# A minibinder against a NifU family protein

The target was a NifU family protein from Eubacteriales, possibly a single domain of it. Proteins of this family are associated with iron-sulfur cluster assembly.

Target sequence: MTDKVSAVIERIRPLLQKEGKDLRLVDVNDQGIVLVRLEGDCKKCPVSAATLKLVVENLLTKEIEGINKVIGI

Starting binder, 89 residues: SNNFNFAGGNMSPDVVADLLEEVLEENPELGFTFSRADLRMVAEEKLRMSREDFRDSLRDHGVEDVEQLSDAELVKRHFLIALRILAAA

Here is the predicted structure of the unmutated complex.
């Protein structure tokens, strides 16, 4: 599960890095909750913390069985 | 209540969430599904931005004549750009 989550996150990181942001996997628990840290400080960038969290959640739950929620810390 | 948004207080989180929902409805090929609660979370984030913040961001992403865009268009394009960036994943 963690390897699959990490692989999805690694696909996203180049897109974020072009926007001056980054994303780090912090933890995946046995309840399918994924903790991520959004890095980068750009208040006006289109890829905001809320939007990123929701899109990552969409991708992970679609591609990986057992993932239920993404939380940004 | 008084909403201090970039359009002189004319937009509430519900109005902005409606605009975000329109972007999703108009671009179903992107394949994203968000709950209304999720869209309100994004809407509240956008309401913390000024009109010029939206214009600067859109300008940085190649949008022309941003001064002529309505507040609704600023919000919708800003959200759409983010979705298109992340859909490439």

The target's site comprised a loop, K43 to S48, and helical stretches from R11 to E19 and A49 to K62. All structures and binding effects here were predicted, not observed experimentally. Each variant was compared with the parent sequence, the best design up to that point.

## The target's helical face

After F32V+A89Y, predicted affinity was lower. Binder loop residue F32 had rested against target V55 and N58, whereas valine only grazed N58. At the C-terminus, tyrosine traded alanine's contact with target I12 for R11, L15 and L59. Either replacement could have been responsible.

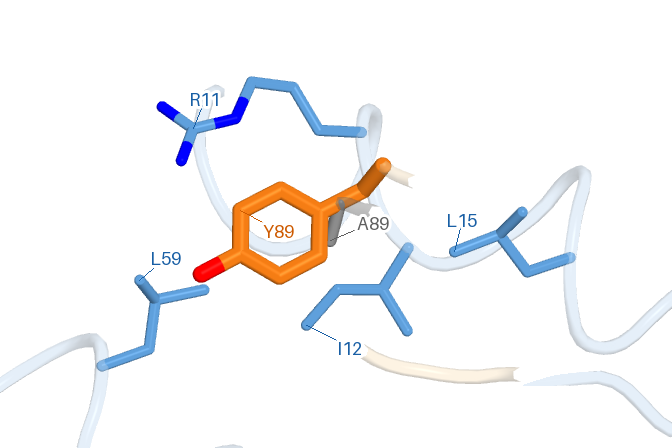
A89Y beside target R11, I12, L15 and L59, with the old side chain gray, the new one orange and target residues blue. Only one of the repeated predictions is pictured each time, with dashes for its possible hydrogen bonds; the discussion ignores those that don't recur across predictions.

Compared with the parent sequence, D53N+L86K showed a large loss of predicted affinity. Binder position 53, in helix 3, still touched target K44. In helix 4, L86 had sat against the nonpolar target residues V47, L52 and V55. Lysine left them for L59 and came near the like-charged K62, making it the likelier culprit.

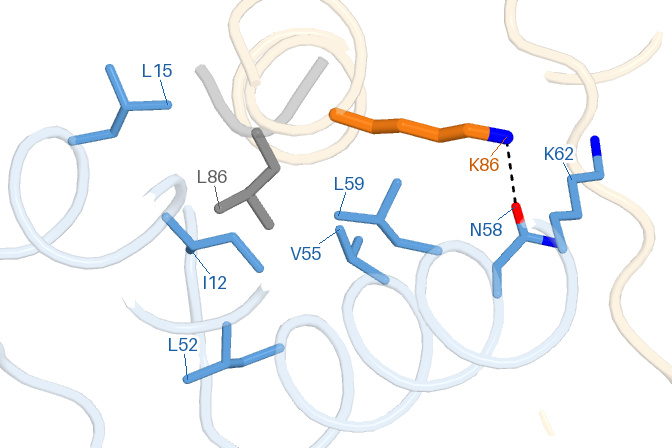
L86K with target L52, V55, L59 and K62.

When F32Y+S57R+A89I went into the binder, modelled affinity fell sharply. Tyrosine kept the contacts of F32, and isoleucine added target L15 and L59. Arginine, in helix 3, retained serine's hydrogen bond to the target K44 backbone and reached C45 and P46. The contacts did not explain the loss, though a bulky cation may suit that lysine-bearing loop poorly.

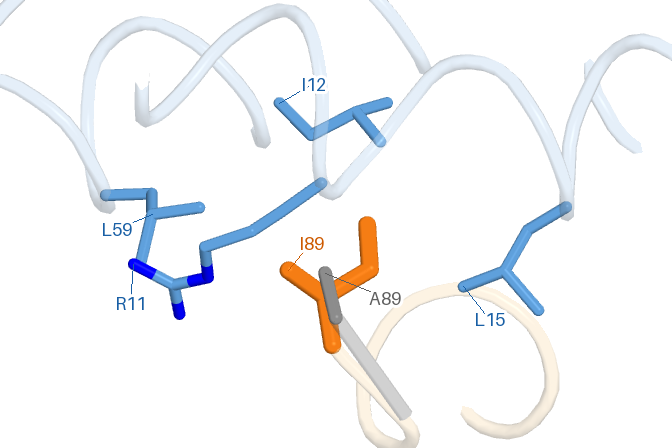
A89I with target R11, I12, L15 and L59.

In the F32Q+M49A variant, predicted recognition of the target was essentially intact. Glutamine stayed against target V55 and hydrogen-bonded to N58, while alanine gave up the contact that binder loop residue M49 had made with target K44. Neither an aromatic ring at 32 nor methionine at 49 seemed essential.

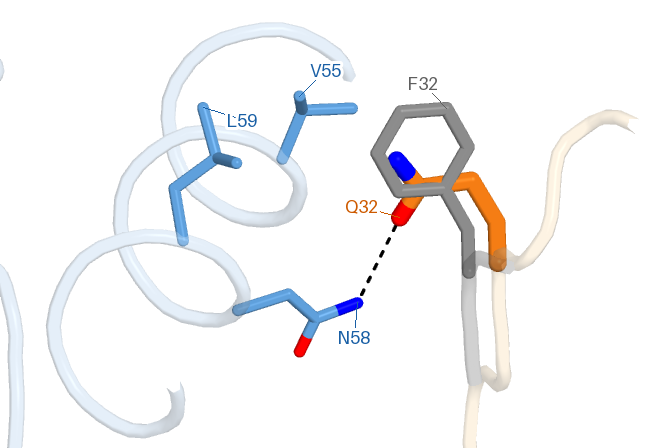
F32Q with target V55, N58 and L59.

In the F32L+D38S+L86E variant, the predicted association was much weaker than the parent's. The complex could not be modelled reliably, so the new contacts were unknown. Binder D38, in helix 2, had lain against target L54. I suspect the carboxylate at 86, which would have faced a nonpolar patch.

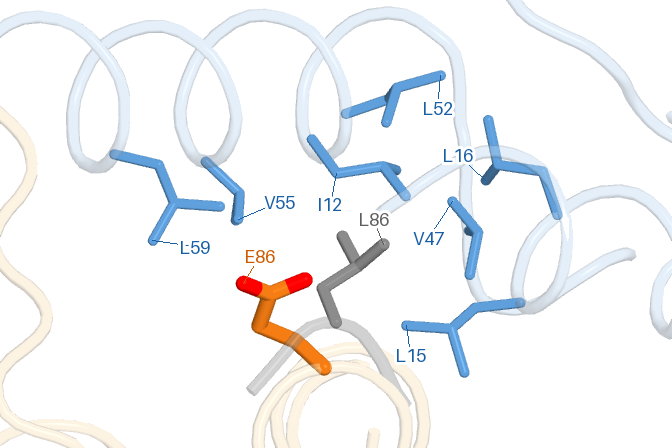
L86E, laid onto the earlier design's pose, with target V47, L52 and V55.

## The target's loop and its flanks

E45S+S57G helped predicted binding. Binder E45, in helix 2, had hydrogen-bonded to target S48 and the backbone of A49 and A50, while serine hardly reached A50. Glycine at 57 gave up the hydrogen bond to target K44. Elsewhere, however, binder R48 gained a backbone hydrogen bond to target K43, and binder D53 and D60 formed salt bridges with K43 and K44, respectively. Perhaps the smaller residues let the target's loop settle better. This variant became the parent sequence.

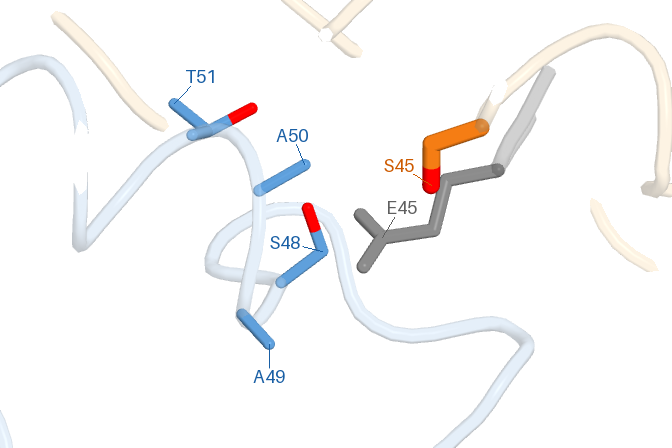
E45S with target S48, A49, A50 and T51.

After R48F+I85N+A88D, predicted affinity was far lower. The backbone hydrogen bond from binder position 48 to target K43 survived. In helix 4, I85 had touched target E19 and V47, but asparagine only hydrogen-bonded to E19, and aspartate at 88 nearly lost target L15. Giving up nonpolar contact probably contributed.

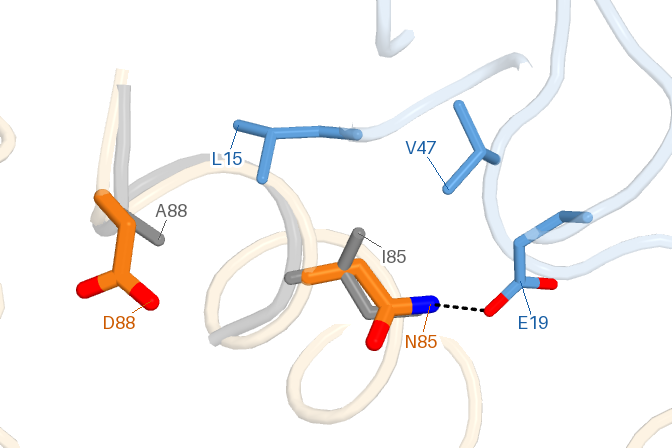
I85N+A88D with target L15, E19 and V47.

Against the parent sequence, K46R+D53K+G57D showed a steep drop in predicted affinity. Binder K46 had only brushed target T51, whereas arginine hydrogen-bonded to both S48 and T51. The new residues at 53 and 57 each bonded to the target C45 backbone. Yet the salt bridges to target K43 and K44 disappeared, which may have outweighed the added hydrogen bonds.

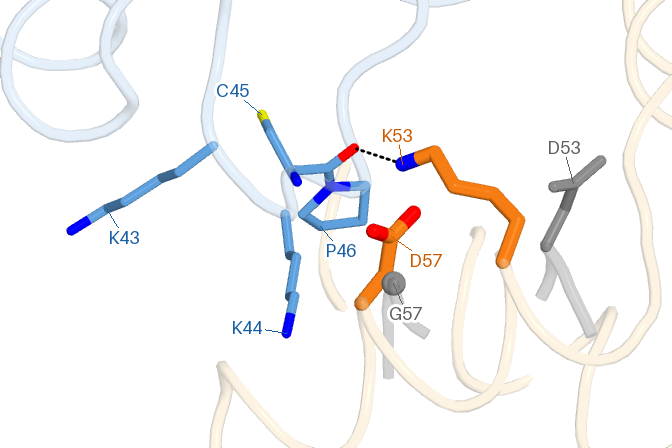
G57D+D53K with target K43, K44, C45 and P46.

With D38E+I81T in the binder, modelled affinity fell. Glutamate, like aspartate, lay against target L54 near the like-charged E57. Threonine in helix 4 kept isoleucine's contact with target P46. Binder I85 lost touch with target E19, but the contacts offered little other explanation.

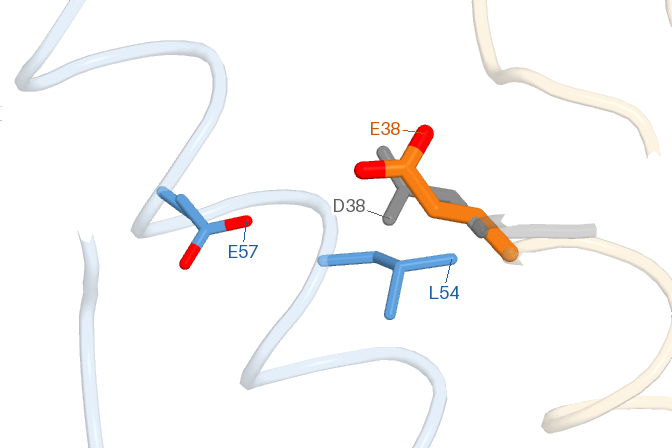
D38E with target L54 and E57.

In the G31S+F79Y+L86V variant, predicted recognition was much poorer. Binder loop position 31 gained a backbone hydrogen bond to target K62, but tyrosine in helix 4 largely lost phenylalanine's contact with target T51. Valine at 86 kept target V55 while losing V47 and L52, suggesting that this position needed leucine's reach as well as its nonpolar character.

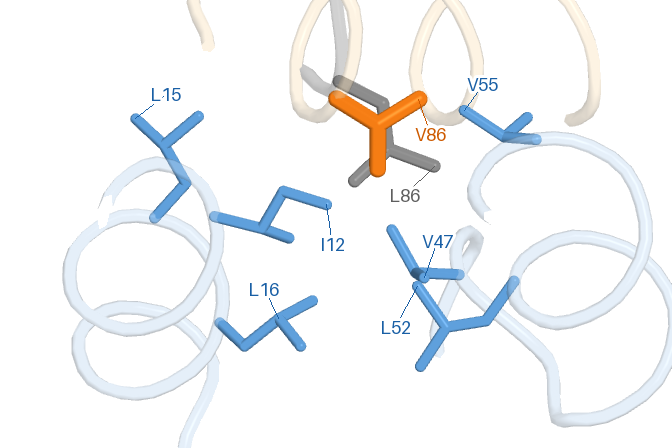
L86V with target V47, L52 and V55.

In the R48E+D53H+G57S variant, the modelled association was weaker than the parent's. Glutamate at 48 lost its hold on target K43, and histidine replaced the K43 salt bridge with a hydrogen bond to that residue's backbone. Serine bonded to the target K44 backbone again, while binder D60 lost its salt bridge there. That fitted the idea that glycine favored the ion pairs, without isolating its effect.

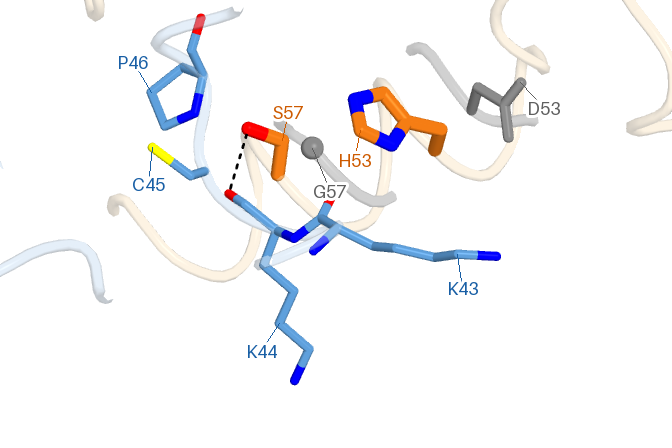
D53H+G57S with target K43, K44, C45 and P46.

V15R+S45E+A88Q improved predicted binding. Binder position 15, in helix 1, made no consistent target contact before or after, and glutamine at 88 touched target L15 as alanine had. Restoring E45 recovered hydrogen bonds to target S48 and the A50 backbone, although binder D53 lost its salt bridge. E45 was the most visible source of the gain, hinting that the earlier improvement had come from glycine. This variant became the parent sequence.

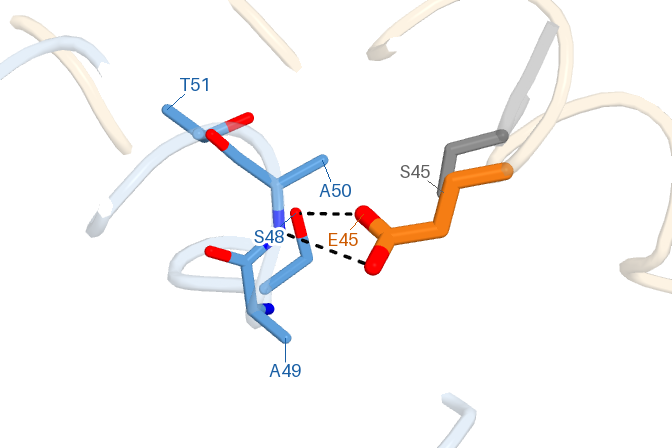
S45E with target S48, A49, A50 and T51.

## Around target L54, P46 and E19

After N5T+D38E, predicted affinity was about the same. Binder loop position 5 stayed off the interface, and glutamate again lay against target L54 near E57. Either acid seemed acceptable at 38 in this background.

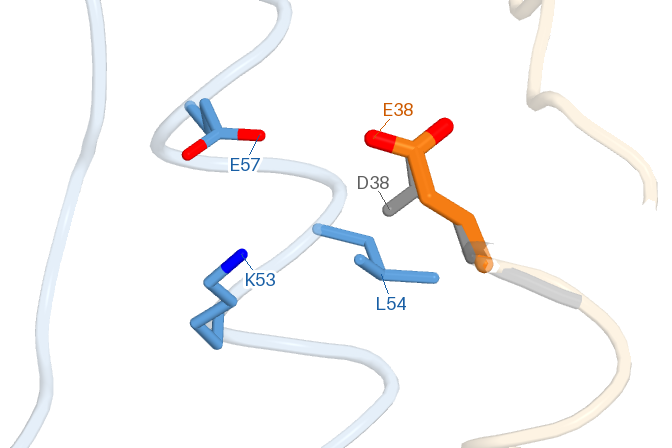
D38E with target K53, L54 and E57.

Compared with the parent sequence, N5T+E52Q+I81T showed essentially no change in predicted affinity. Neither binder position 5 nor 52, in helix 3, engaged the target, and threonine still met target P46. Binder I85 again lost target E19, so that loss alone was a poor explanation for the earlier D38E+I81T result.

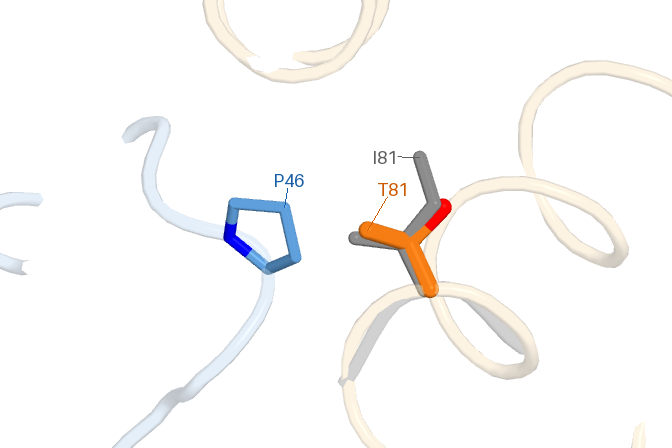
I81T with target P46.

When H61F+H78L was introduced, modelled affinity fell sharply. Binder H61, in helix 3, had hydrogen-bonded to target E19, and H78, in helix 4, to the backbone of target K44 and C45. Both replacements still touched target P46, but neither side chain could form those bonds, probably leaving polar target groups without partners.

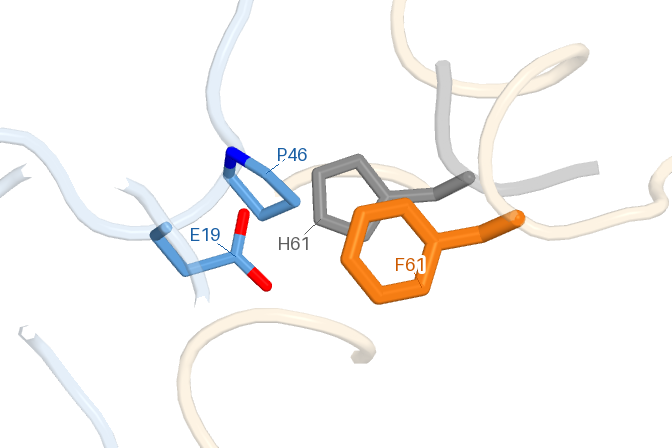
H61F with target E19 and P46.

In the F32I+D38Y variant, predicted recognition was poorer. Tyrosine removed the like-charge pairing, hydrogen-bonded to target E57 and spread across K53 and L54. However, position 32 shifted from target V55 to L54, and binder F34 lost V55 and N58. Disturbing this binder loop may have cost more than tyrosine added.

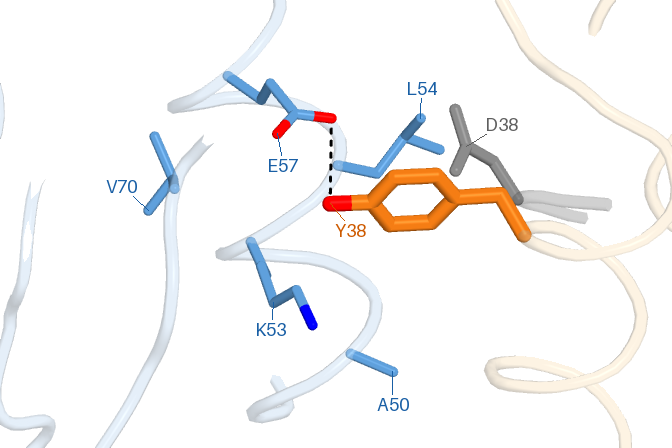
D38Y with target K53, L54 and E57.

In the H78L+I85L variant, the predicted association was much weaker than the parent's. Position 78 again lost its hydrogen bonds to the target's loop, and leucine at 85 exchanged target V47 for L15. Two large losses sharing H78L pointed toward that histidine, though it was never replaced alone.

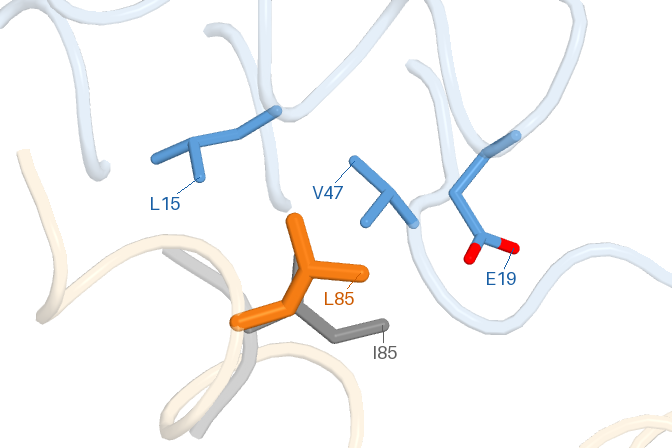
I85L with target L15, E19 and V47.

I85N+A89Q hurt predicted binding. Alanine at 89 had only skimmed the target, whereas glutamine hydrogen-bonded to target R11 and lay against I12 and L15. Asparagine at 85 again bonded to target E19 but lost V47. Every replacement of I85 had given up V47, a plausible common cause of those losses.

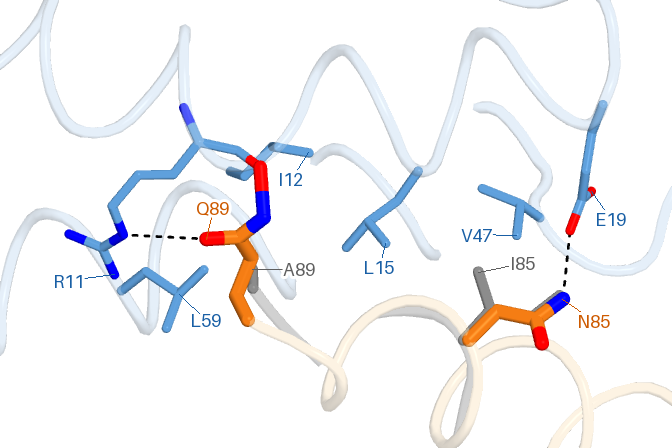
A89Q+I85N with target R11, I12, L15, E19 and V47.

## What the target wants from a binder

The best design came from the V15R+S45E+A88Q variant and differed from the start by V15R+S57G+A88Q. Its predicted binding was far better than the starting binder's, with a confidently modelled interface.

Final sequence: SNNFNFAGGNMSPDRVADLLEEVLEENPELGFTFSRADLRMVAEEKLRMSREDFRDGLRDHGVEDVEQLSDAELVKRHFLIALRILAQA

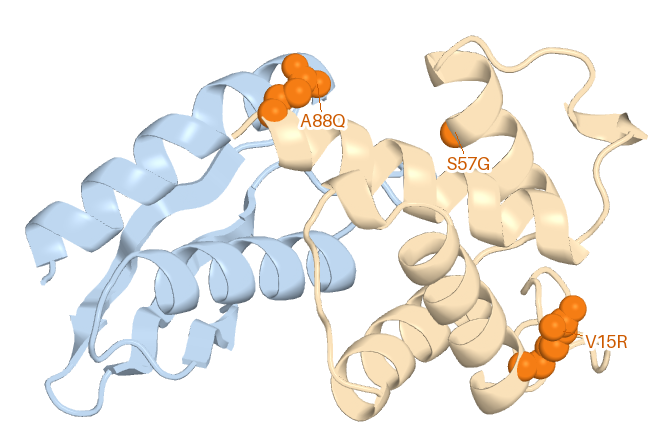
The final complex, with the target pale blue, the binder pale orange and side chains that differ from the start as orange spheres.

Replacements always came in groups, so individual preferences remain inferences. The predictions favored a nonpolar center: binder L86 against target V47, L52 and V55, I85 reaching V47, F79 against T51, and F34 across L54, V55 and N58.

Around it, they favored hydrogen-bonding side chains: binder H78 for the backbone of the target's loop, H61 for target E19, and probably E45 for target S48 and A50. Near target K43 and K44, they favored glycine at binder position 57 and acids at 53 and 60. Binder position 32 tolerated glutamine, and 38 and 81 accepted glutamate and threonine in some combinations.

The predictions argued against a charged or shorter residue at binder position 86, losing the reach from 85 to target V47, nonpolar substitutes for the histidines, and bulk at 57. Extra contacts at the binder's C-terminus did not rescue variants that were altered in these ways.